# Reading an antibody's interface with a tyrosine recombinase

The target, a tyrosine-type recombinase/integrase sequence from Enterobacterales: HFLNDLAGYTGSIITKTATQIIMLTGVRTQELRFARWEDINLEKKLWEIPAEVMKMKRPHIVPLSEQVITLFKQLEPISKHYPLVFIGRNDPRKPISKESINQVIELIGYKGRLTGHGFRHTMS

The starting binder, an antibody Fv: VH: QVQLQQSGPRLVRPSQTLSLTCAISGDSKSDTTVAWSWIRQSPSRGLEWLGRTLFMPRWVNEYAVSVKSRITVNPDTSRNQFTLQLNSVTPEDTALYYCARRPTTTDKNAFDYWGQGTLVTVSS VL: QSALTQPASVSGSPGQSITISCTGTSSEVGIGFKVTWYQQHPDKAPKVLLYYFDTRASGVSSRFSGSKSGNTASLTISGLQAEDQADYHCSSRAIGRTYVFGGGTKLTVL

The two are predicted to dock like this:
């Protein structure tokens, strides 16, 4: 299970948390990477994203589940002093890289393949 | 200590462009974690936020809907200043104009330093 | 018309307490109702009093306090002094990454 495999990931807490939020919300990687604290209201459980979530419509407002709220709160002590939620390791004025997120997803997929190697061959 | 010093004309004719400059001095670095903003004040409208520029990791702007079609805020990091241009002014644009600094962190998100104000009259 | 509503004026005598309200509508302030209070003396720029409803800015007297309930924020000034006579403004983030100010409240110390 991807979320269980992600829980075992030992890399950057910011990159791990970002990946969890993408999986739980379905936002685009670029929308997540450039998330700003000013656009998130944890009390109202809403995240305002520039008009990118749905192609024709509508709202740039993403409702936040309690799971996602917990993940944002985990990041507050780390990045609350900067505009971006998902700050870069070398420069907090820049977001985490798209490649970092993709690498976590790939690592967990590769790890799942190694532990379930024979299983996948029989099930597909 | 951060200081904001404004300059620009105080009388502008209708249909022309209002241009103001805000010079930044003191202990402020060319730090891109703050929003450099313009706010105006009139008896009929009170304080009115007009727009801002912010570095992420390039300069991005947000503007009030009421002026969005007419306004430009430009940073000039080489001169440690930023400017306001408001096109096609009318007498309704007569106001006391302030530049202001706003840290974009979740714990200091307020206009904490203001320029001295420039009263701009739009009249024939 | 401002998206944040404040009373136009309030008054009190020295030593008394007064409260100024700031009410926003959810349709106009959206996700960003996080109120900052400013004090403005005549011919001066506004000065920050309270961040985020209730956190005093550096150097601000403990006589200034804040609270919130729903979409209403309150600024309370206790032990009124003559120097408190000023205009008071609230501000908040509004929808579309914009900012709004209340119409302002003139405090008269009698």
């Amino acid at each position: 299970h991807f979320l269980n495999d992600l829980a075992g990931y030992t890399g950057s807490i910011i990159t791990k948390t970002a990946t969890q939020i993408i999986m739980l919300t379905g936002v685009r990687t670029q929308e997540l990477r450039f998330a700003r604290w000013e656009d998130i209201n944890l009390e109202k459980k809403l995240w305002e994203i520039p008009a990118e979530v749905m192609k024709m419509k509508r709202p740039h407002i993403v409702p936040l589940s309690e799971q996602v709220i917990t993940l944002f709160k985990q990041l507050e002590p780390i990045s609350k002093h900067y505009p971006l939620v998902f700050i870069g390791r070398n420069d907090p004025r820049k977001p985490i890289s798209k490649e970092s997120i993709n690498q976590v997803i790939e690592l967990i997929g590769y790890k799942g393949r190694l532990t379930g190697h024979g299983f996948r061959h029989t099930m597909s | 200590q951060v200081q904001l010093q404004q300059s620009g004309p105080r009388l502008v004719r209708p249909s022309q462009t209002l241009s103001l400059t805000c010079a930044i001095s003191g202990d402020s670095k060319s730090d891109t974690t703050v929003a450099w903003s313009w706010i105006r004040q009139s008896p009929s409208r009170g304080l009115e936020w007009l727009g801002r520029t912010l570095f992420m990791p390039r300069w991005v702007n947000e503007y009030a809907v009421s002026v969005k079609s007419r306004i430009t805020v430009n940073p000039d990091t080489s001169r440690n200043q930023f400017t306001l241009q408001l096109n096609s002014v009318t007498p309704e644009d007569t106001a006391l104009y302030y530049c202001a600094r706003r840290p974009t962190t979740t714990d200091k998100n307020a206009f904490d330093y203001w320029g001295q104000g420039t009263l701009v009259t739009v009249s024939s | 018309q401002s998206a944040l509503t404040q009373p136009a004026s309030v008054s009190g005598s020295p030593g008394q307490s007064i409260t100024i309200s700031c009410t926003g509508t959810s349709s106009e302030v959206g996700i960003g109702f996080k109120v900052t209070w400013y004090q403005q003396h005549p011919d001066k720029a506004p000065k920050v009093l309270l961040y985020y409803f209730d956190t005093r800015a550096s150097g601000v007297s403990s006589r200034f306090s804040g609270s919130k309930s729903g979409n209403t924020a309150s600024l309370t000034i206790s032990g009124l002094q003559a120097e408190d006579q000023a205009d008071y403004h609230c501000s908040s983030r509004a929808i579309g990454r914009t900012y709004v100010f209340g119409g302002g409240t003139k405090l008269t110390v009698l």

Binder residues carry H: or L: for the heavy or light chain, target residues have no prefix, and numbering is sequential along each chain. The light chain covers an acidic stretch including Glu38, Asp39 and Glu48. The heavy chain meets the loop residues around His81 and Arg93, and both chains reach Arg36.

All structures and binding changes here come from computational prediction, with nothing measured in the lab. Each variant is built on the best design so far, called the template.

## The CDR3 loops and their neighbours

Are leucine in place of H:Pro57 and glutamate in place of L:Arg97 tolerated without loss of affinity? No, predicted affinity falls sharply. In the template, the proline rests against Lys94 and the arginine forms a salt bridge with Asp39. The variant cannot be placed reliably, so its contacts are unknown. Repulsion between the new glutamate and Asp39 is plausible, but either mutation could contribute.

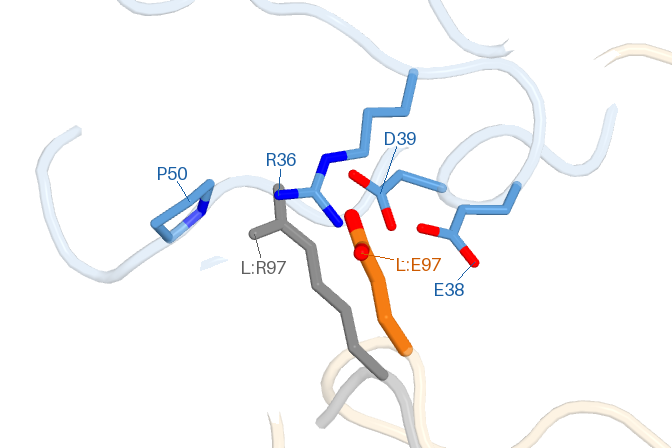
Glutamate in place of L:Arg97, overlaid on the template's pose near Arg36, Glu38 and Asp39, with the old side chain gray, the new one orange and target residues blue. The close-ups each come from a single predicted structure, whose polar contacts are dashed; the text follows the consensus of the predictions, so the two can differ.

Would threonine in place of H:Asp107 make the binder better? Probably not; it looks unchanged. This CDR-H3 aspartate hydrogen-bonds to His81, whereas threonine finds no lasting partner, which suggests that the bond adds little.

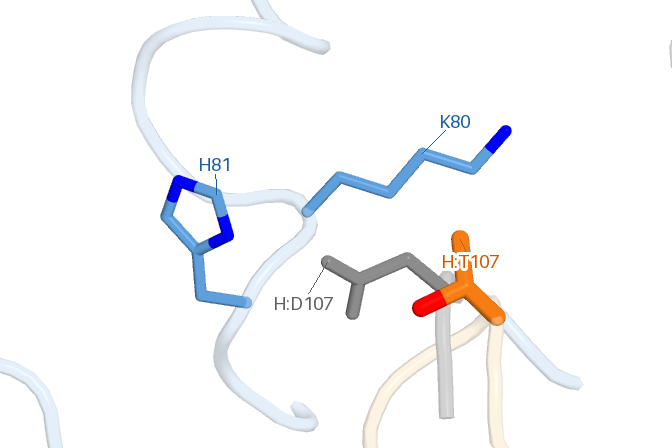
Threonine in place of H:Asp107, beside Lys80 and His81.

Do leucine in place of H:Thr104 and tyrosine in place of L:Arg97 strengthen or weaken the complex? Neither, by prediction. Leucine sits against Pro83 as threonine does. Tyrosine trades the salt bridge for hydrogen bonds to Arg36 and Asp39 and stays against Pro50, so a positive charge seems optional at this CDR-L3 position.

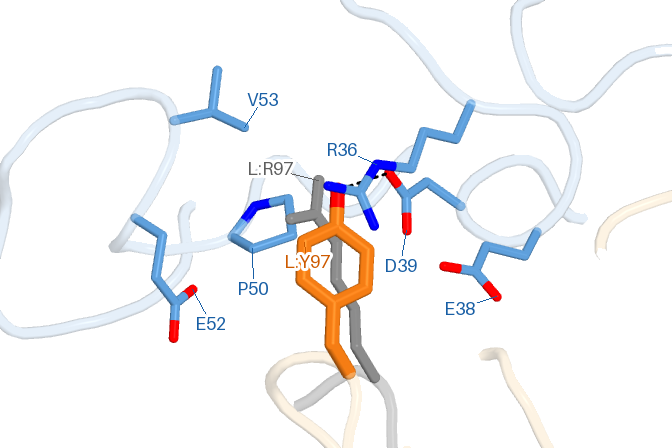
Tyrosine in place of L:Arg97, among Arg36, Glu38, Asp39 and Pro50.

Can the binder take glutamate in place of H:Thr32 and tryptophan in place of L:Gly30 without losing affinity? Yes, with predicted affinity unchanged. In CDR-H1, glutamate turns a glancing contact with Arg93 into a salt bridge, perhaps too exposed to water to add much. In CDR-L1, tryptophan only grazes Lys44, as glycine does. The starting design remains the template.

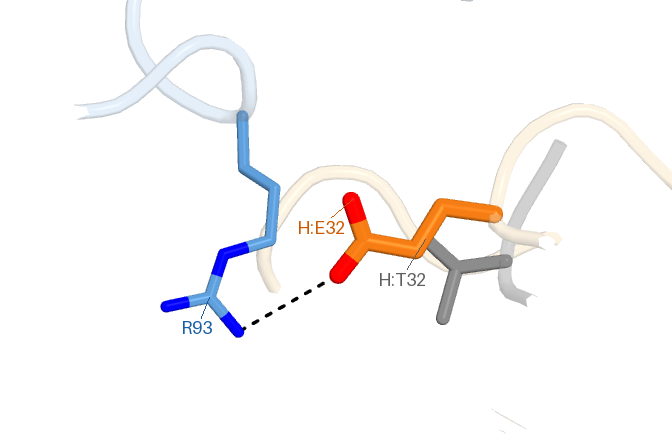
Glutamate in place of H:Thr32 beside Arg93, with the template overlaid on the variant's pose.

## The strands bearing Glu48 and Ile61

Would leucine in place of L:Ile95 improve the binder? Probably, yes, and this variant becomes the template. The CDR-L3 isoleucine just brushes Glu48, while leucine also reaches lightly toward Pro59 and Ile61. Elsewhere, L:Lys34 gains a hydrogen bond to the Ile40 backbone. Branching farther from the backbone may help the loop settle, though such faint contacts explain little.

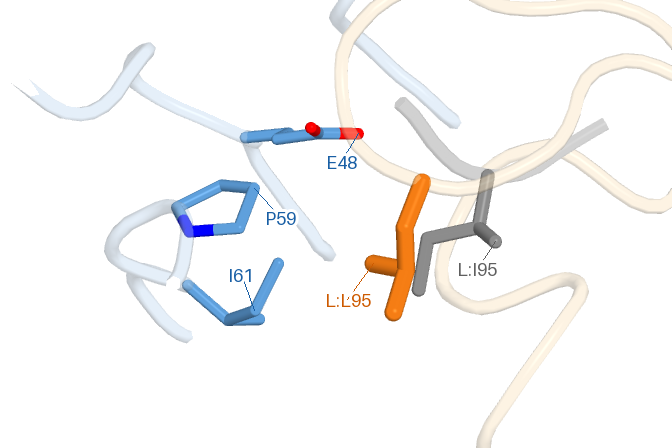
Leucine in place of L:Ile95, near Glu48, Pro59 and Ile61.

Do aspartate in place of H:Pro57 and methionine in place of L:Leu95 tighten or loosen the complex? They are predicted to do neither, so the template stands. Aspartate keeps the Lys94 contact and adds a backbone hydrogen bond with Arg93. Methionine lies more firmly against Glu48, Pro59 and Ile61, but the bond from L:Lys34 to Ile40 disappears, possibly offsetting these gains.

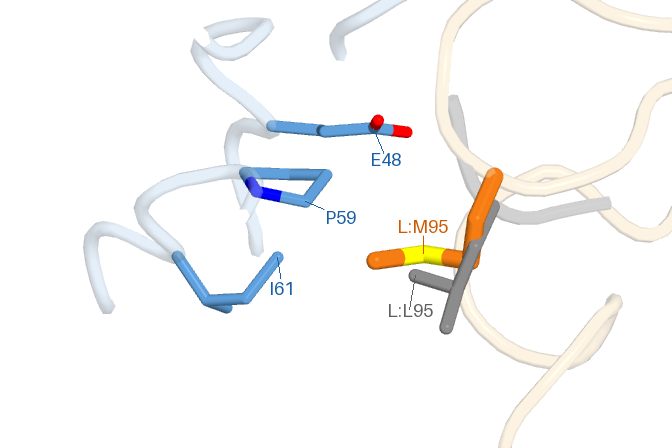
Methionine in place of L:Leu95, near Glu48, Pro59 and Ile61.

Are valine in place of L:Ile31 and histidine in place of L:Arg93 tolerated? No, computed affinity drops. The isoleucine contacts Asp39, Leu46, Glu48 and Ile61, and its backbone bonds to Asn41; the shorter valine merely skims Ile61. The arginine bridges Asp39 and Glu48 and bonds to the Glu38 backbone, while histidine, shorter and mostly neutral, holds none of them. Either loss could explain the result.

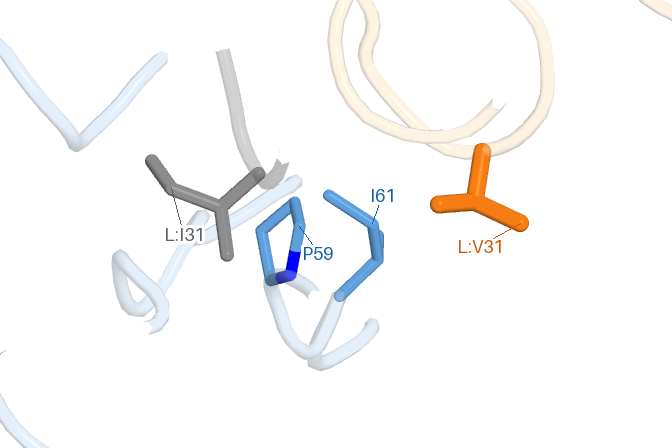
Valine in place of L:Ile31 near Pro59 and Ile61, with the template overlaid on the variant's pose.

## From Glu76 to Leu84, and across to CDR-L1

Would valine in place of H:Pro57 and arginine in place of H:Thr106 make the binder better? Probably, yes, and both enter the template. Valine preserves the CDR-H2 contact with Lys94. Where threonine touches only Trp37, arginine also lies along Leu42 and Lys80, pairs with Glu76 and makes a backbone hydrogen bond with Lys80. H:Asp107 also regains its bond to His81. Arginine's reach and charge offer a likely explanation, although the two mutations are not tested separately.

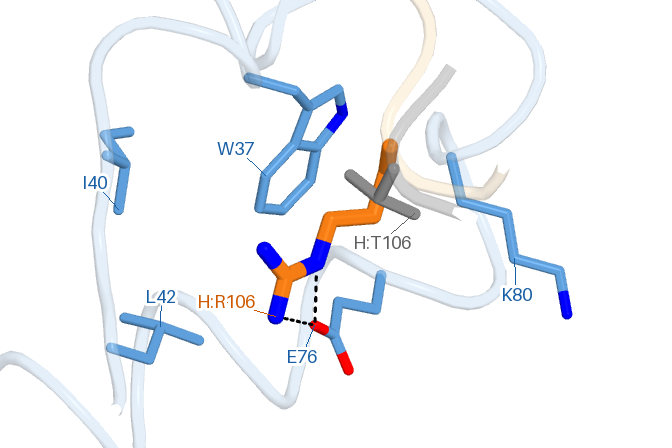
Arginine in place of H:Thr106, among Trp37, Leu42, Glu76 and Lys80.

Do serine in place of H:Thr105 and phenylalanine in place of L:Ile31 strengthen or weaken the complex? They weaken it in the prediction. Serine, lacking threonine's methyl group, keeps His81 but loses Tyr82. Phenylalanine retains most of isoleucine's partners, exchanging Ile40 for Trp47, while H:Thr32 slips off Arg93. The cost may lie in lost packing or in a shift caused by the bulky ring.

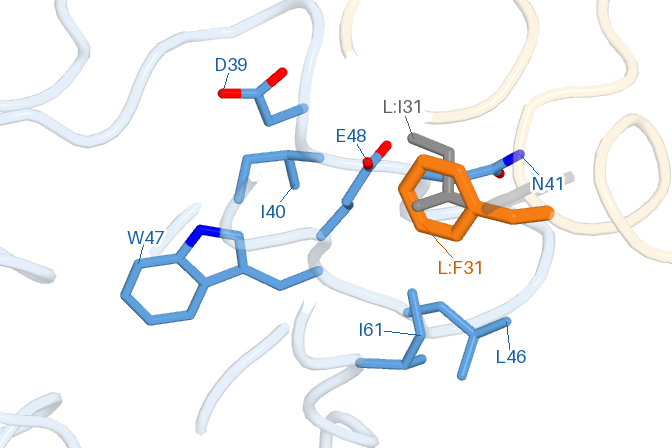
Phenylalanine in place of L:Ile31, near Asn41, Leu46, Trp47 and Ile61.

Is affinity preserved with leucine in place of H:Met56 and tyrosine in place of L:Gly30? Yes, predicted affinity even improves, and the template takes both. In CDR-H2, leucine keeps methionine's contacts with Arg36 and Pro83 but gives up Leu84. Tyrosine brushes Lys44, where glycine has no stable partner. These contacts do not explain the gain.

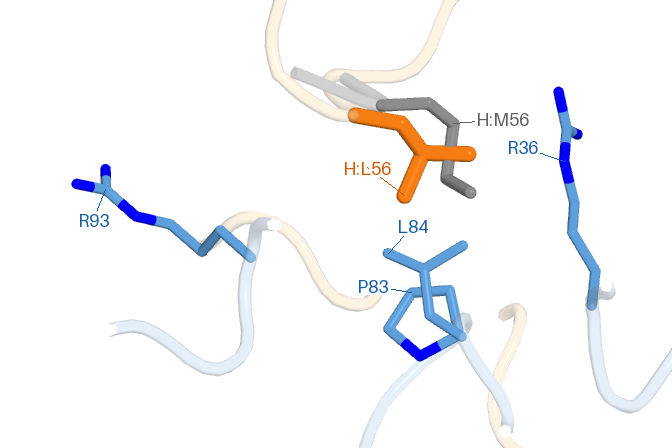
Leucine in place of H:Met56, near Arg36, Pro83 and Leu84.

## Around Arg36 and Glu38

Would asparagine in place of both H:Arg52 and H:Asp107 give a better binder? Probably not; it looks much the same. Neither asparagine holds on to the target, so a salt bridge with Glu38 and the bond to His81 both go. Removing the CDR-H2 arginine also takes a positive charge away from Arg36, which may compensate.

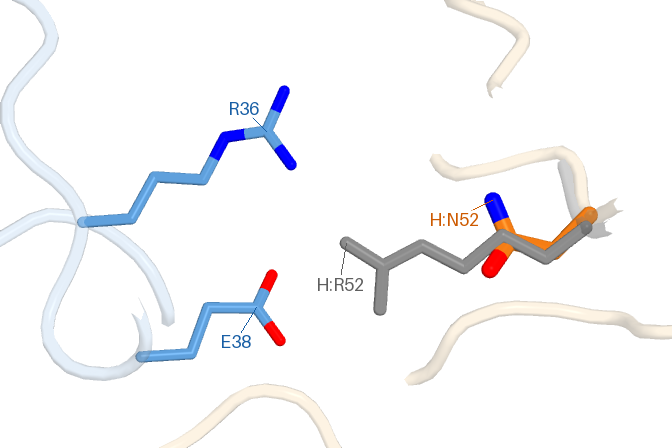
Asparagine in place of H:Arg52, near Arg36 and Glu38.

Is the complex stronger or weaker with arginine in place of H:Thr104 and tyrosine in place of L:Phe33? Weaker, as modelled. Arginine still meets Pro83 but brings its charge close to Arg36, and H:Arg102 loses its salt bridge with Glu38. Tyrosine rests on Glu43, whereas phenylalanine skims Asn41 and Lys44. Repulsion may unsettle the heavy chain, but the light chain also loses a contact, between L:Lys34 and Asn41.

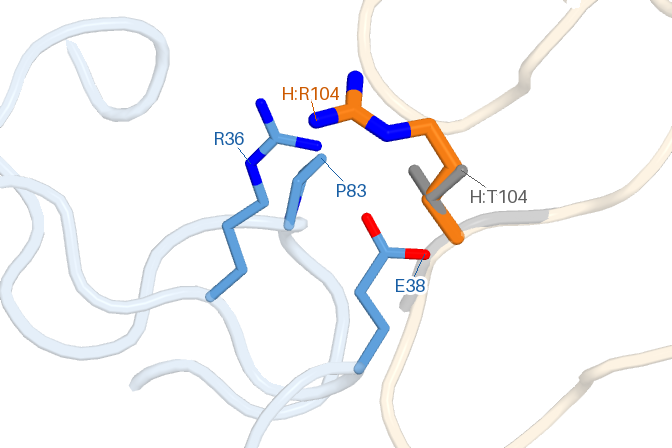
Arginine in place of H:Thr104, near Arg36, Glu38 and Pro83.

## CDR-H3 along Lys80 and His81

Are asparagine in place of H:Thr105 and tryptophan in place of L:Tyr30 tolerated? No, affinity is expected to fall. Tryptophan grazes Lys44 just as tyrosine does. Asparagine, like serine earlier, keeps His81 but loses Tyr82. That repetition suggests the Tyr82 contact matters, though both variants carry a second mutation.

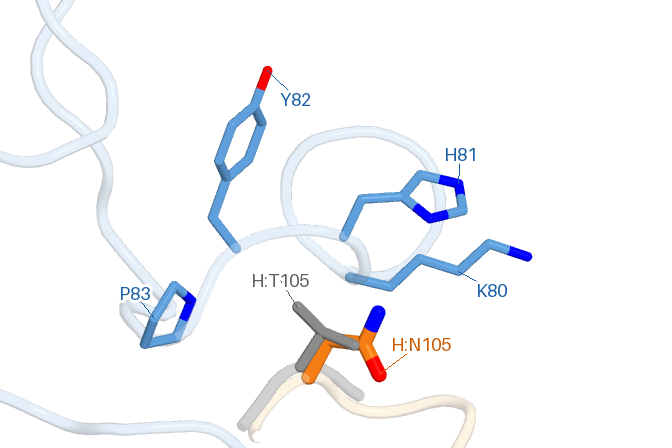
Asparagine in place of H:Thr105, beside His81, Tyr82 and Pro83.

Would threonine in place of H:Asp107 and serine in place of L:Gly96 improve the binder? Probably not; the prediction is about level, and the template stays. Threonine swaps the His81 bond for a faint touch on Lys80. Serine keeps glycine's hydrogen bond to Glu48, which needs only the binder's backbone. L:Lys34 lets go of Ile40 and Asn41 at no apparent cost.

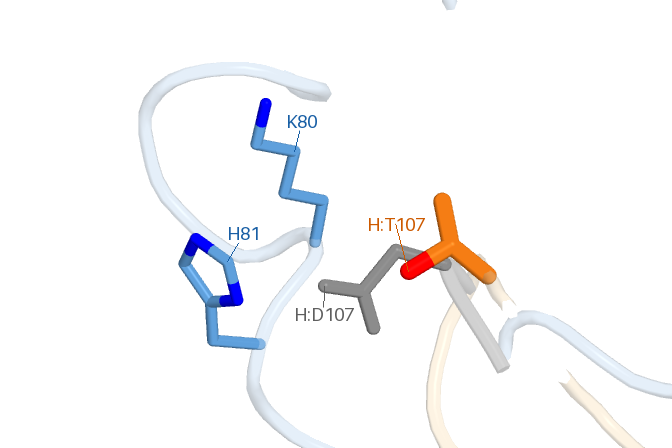
Threonine in place of H:Asp107, with Lys80 and His81.

Do tryptophan in place of H:Arg106 and threonine in place of H:Asp107 strengthen or weaken the complex? They are predicted to weaken it. Tryptophan keeps Trp37 and the backbone bond with Lys80, but loses Leu42 and cannot form a salt bridge with Glu76. Threonine leaves His81 for Lys80. Since that mutation looks harmless in two other variants, losing the arginine is the likelier cause.

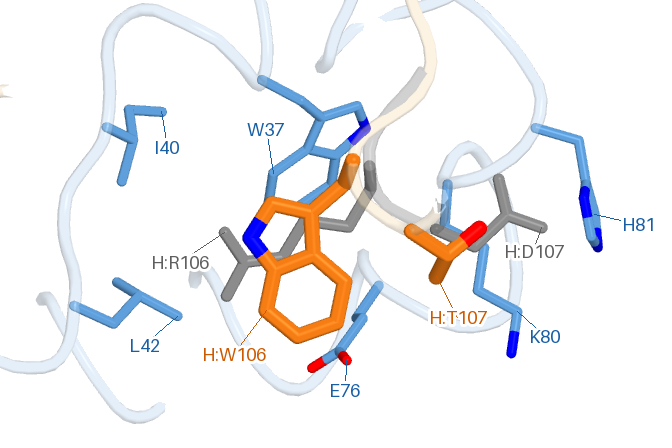
Tryptophan in place of H:Arg106 and threonine in place of H:Asp107, among Trp37, Leu42, Glu76, Lys80 and His81.

## The whole interface

The best design carries H:Leu56, H:Val57, H:Arg106, L:Tyr30 and L:Leu95, and is predicted to bind far better than the start: VH: QVQLQQSGPRLVRPSQTLSLTCAISGDSKSDTTVAWSWIRQSPSRGLEWLGRTLFLVRWVNEYAVSVKSRITVNPDTSRNQFTLQLNSVTPEDTALYYCARRPTTRDKNAFDYWGQGTLVTVSS VL: QSALTQPASVSGSPGQSITISCTGTSSEVYIGFKVTWYQQHPDKAPKVLLYYFDTRASGVSSRFSGSKSGNTASLTISGLQAEDQADYHCSSRALGRTYVFGGGTKLTVL

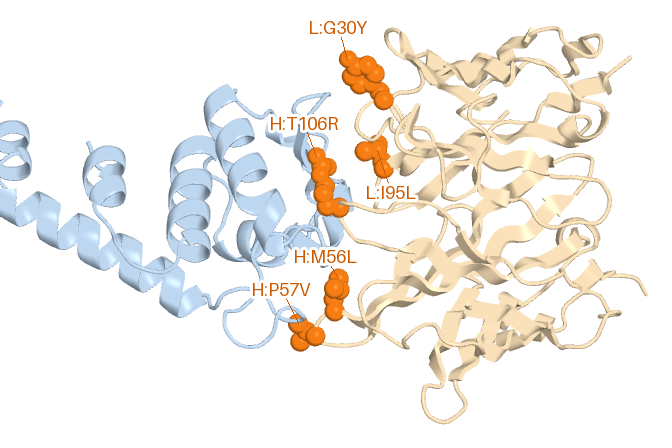
The final complex, with the target pale blue, the binder pale orange and side chains that differ from the start as orange spheres.

The predictions favor long, positive side chains facing the target's acids: H:Arg106 at Glu76, and L:Arg93 between Asp39 and Glu48. They also favor branched side chains for packing, with H:Thr105 against His81 and Tyr82, L:Ile31 against Leu46 and Ile61, and leucine over isoleucine at L:95. H:Leu56 and L:Tyr30 are favored as a pair. Most of these preferences are inferred from double mutations.

There is more freedom at H:107, which accepts threonine or asparagine, and at H:57, which accepts aspartate or valine. Tyrosine can stand in for L:Arg97.

The predictions argue against an acid at L:97 beside Asp39, a positive charge at H:104 beside Arg36, and replacements that give up the Tyr82 contact or the salt bridges of H:Arg106 and L:Arg93.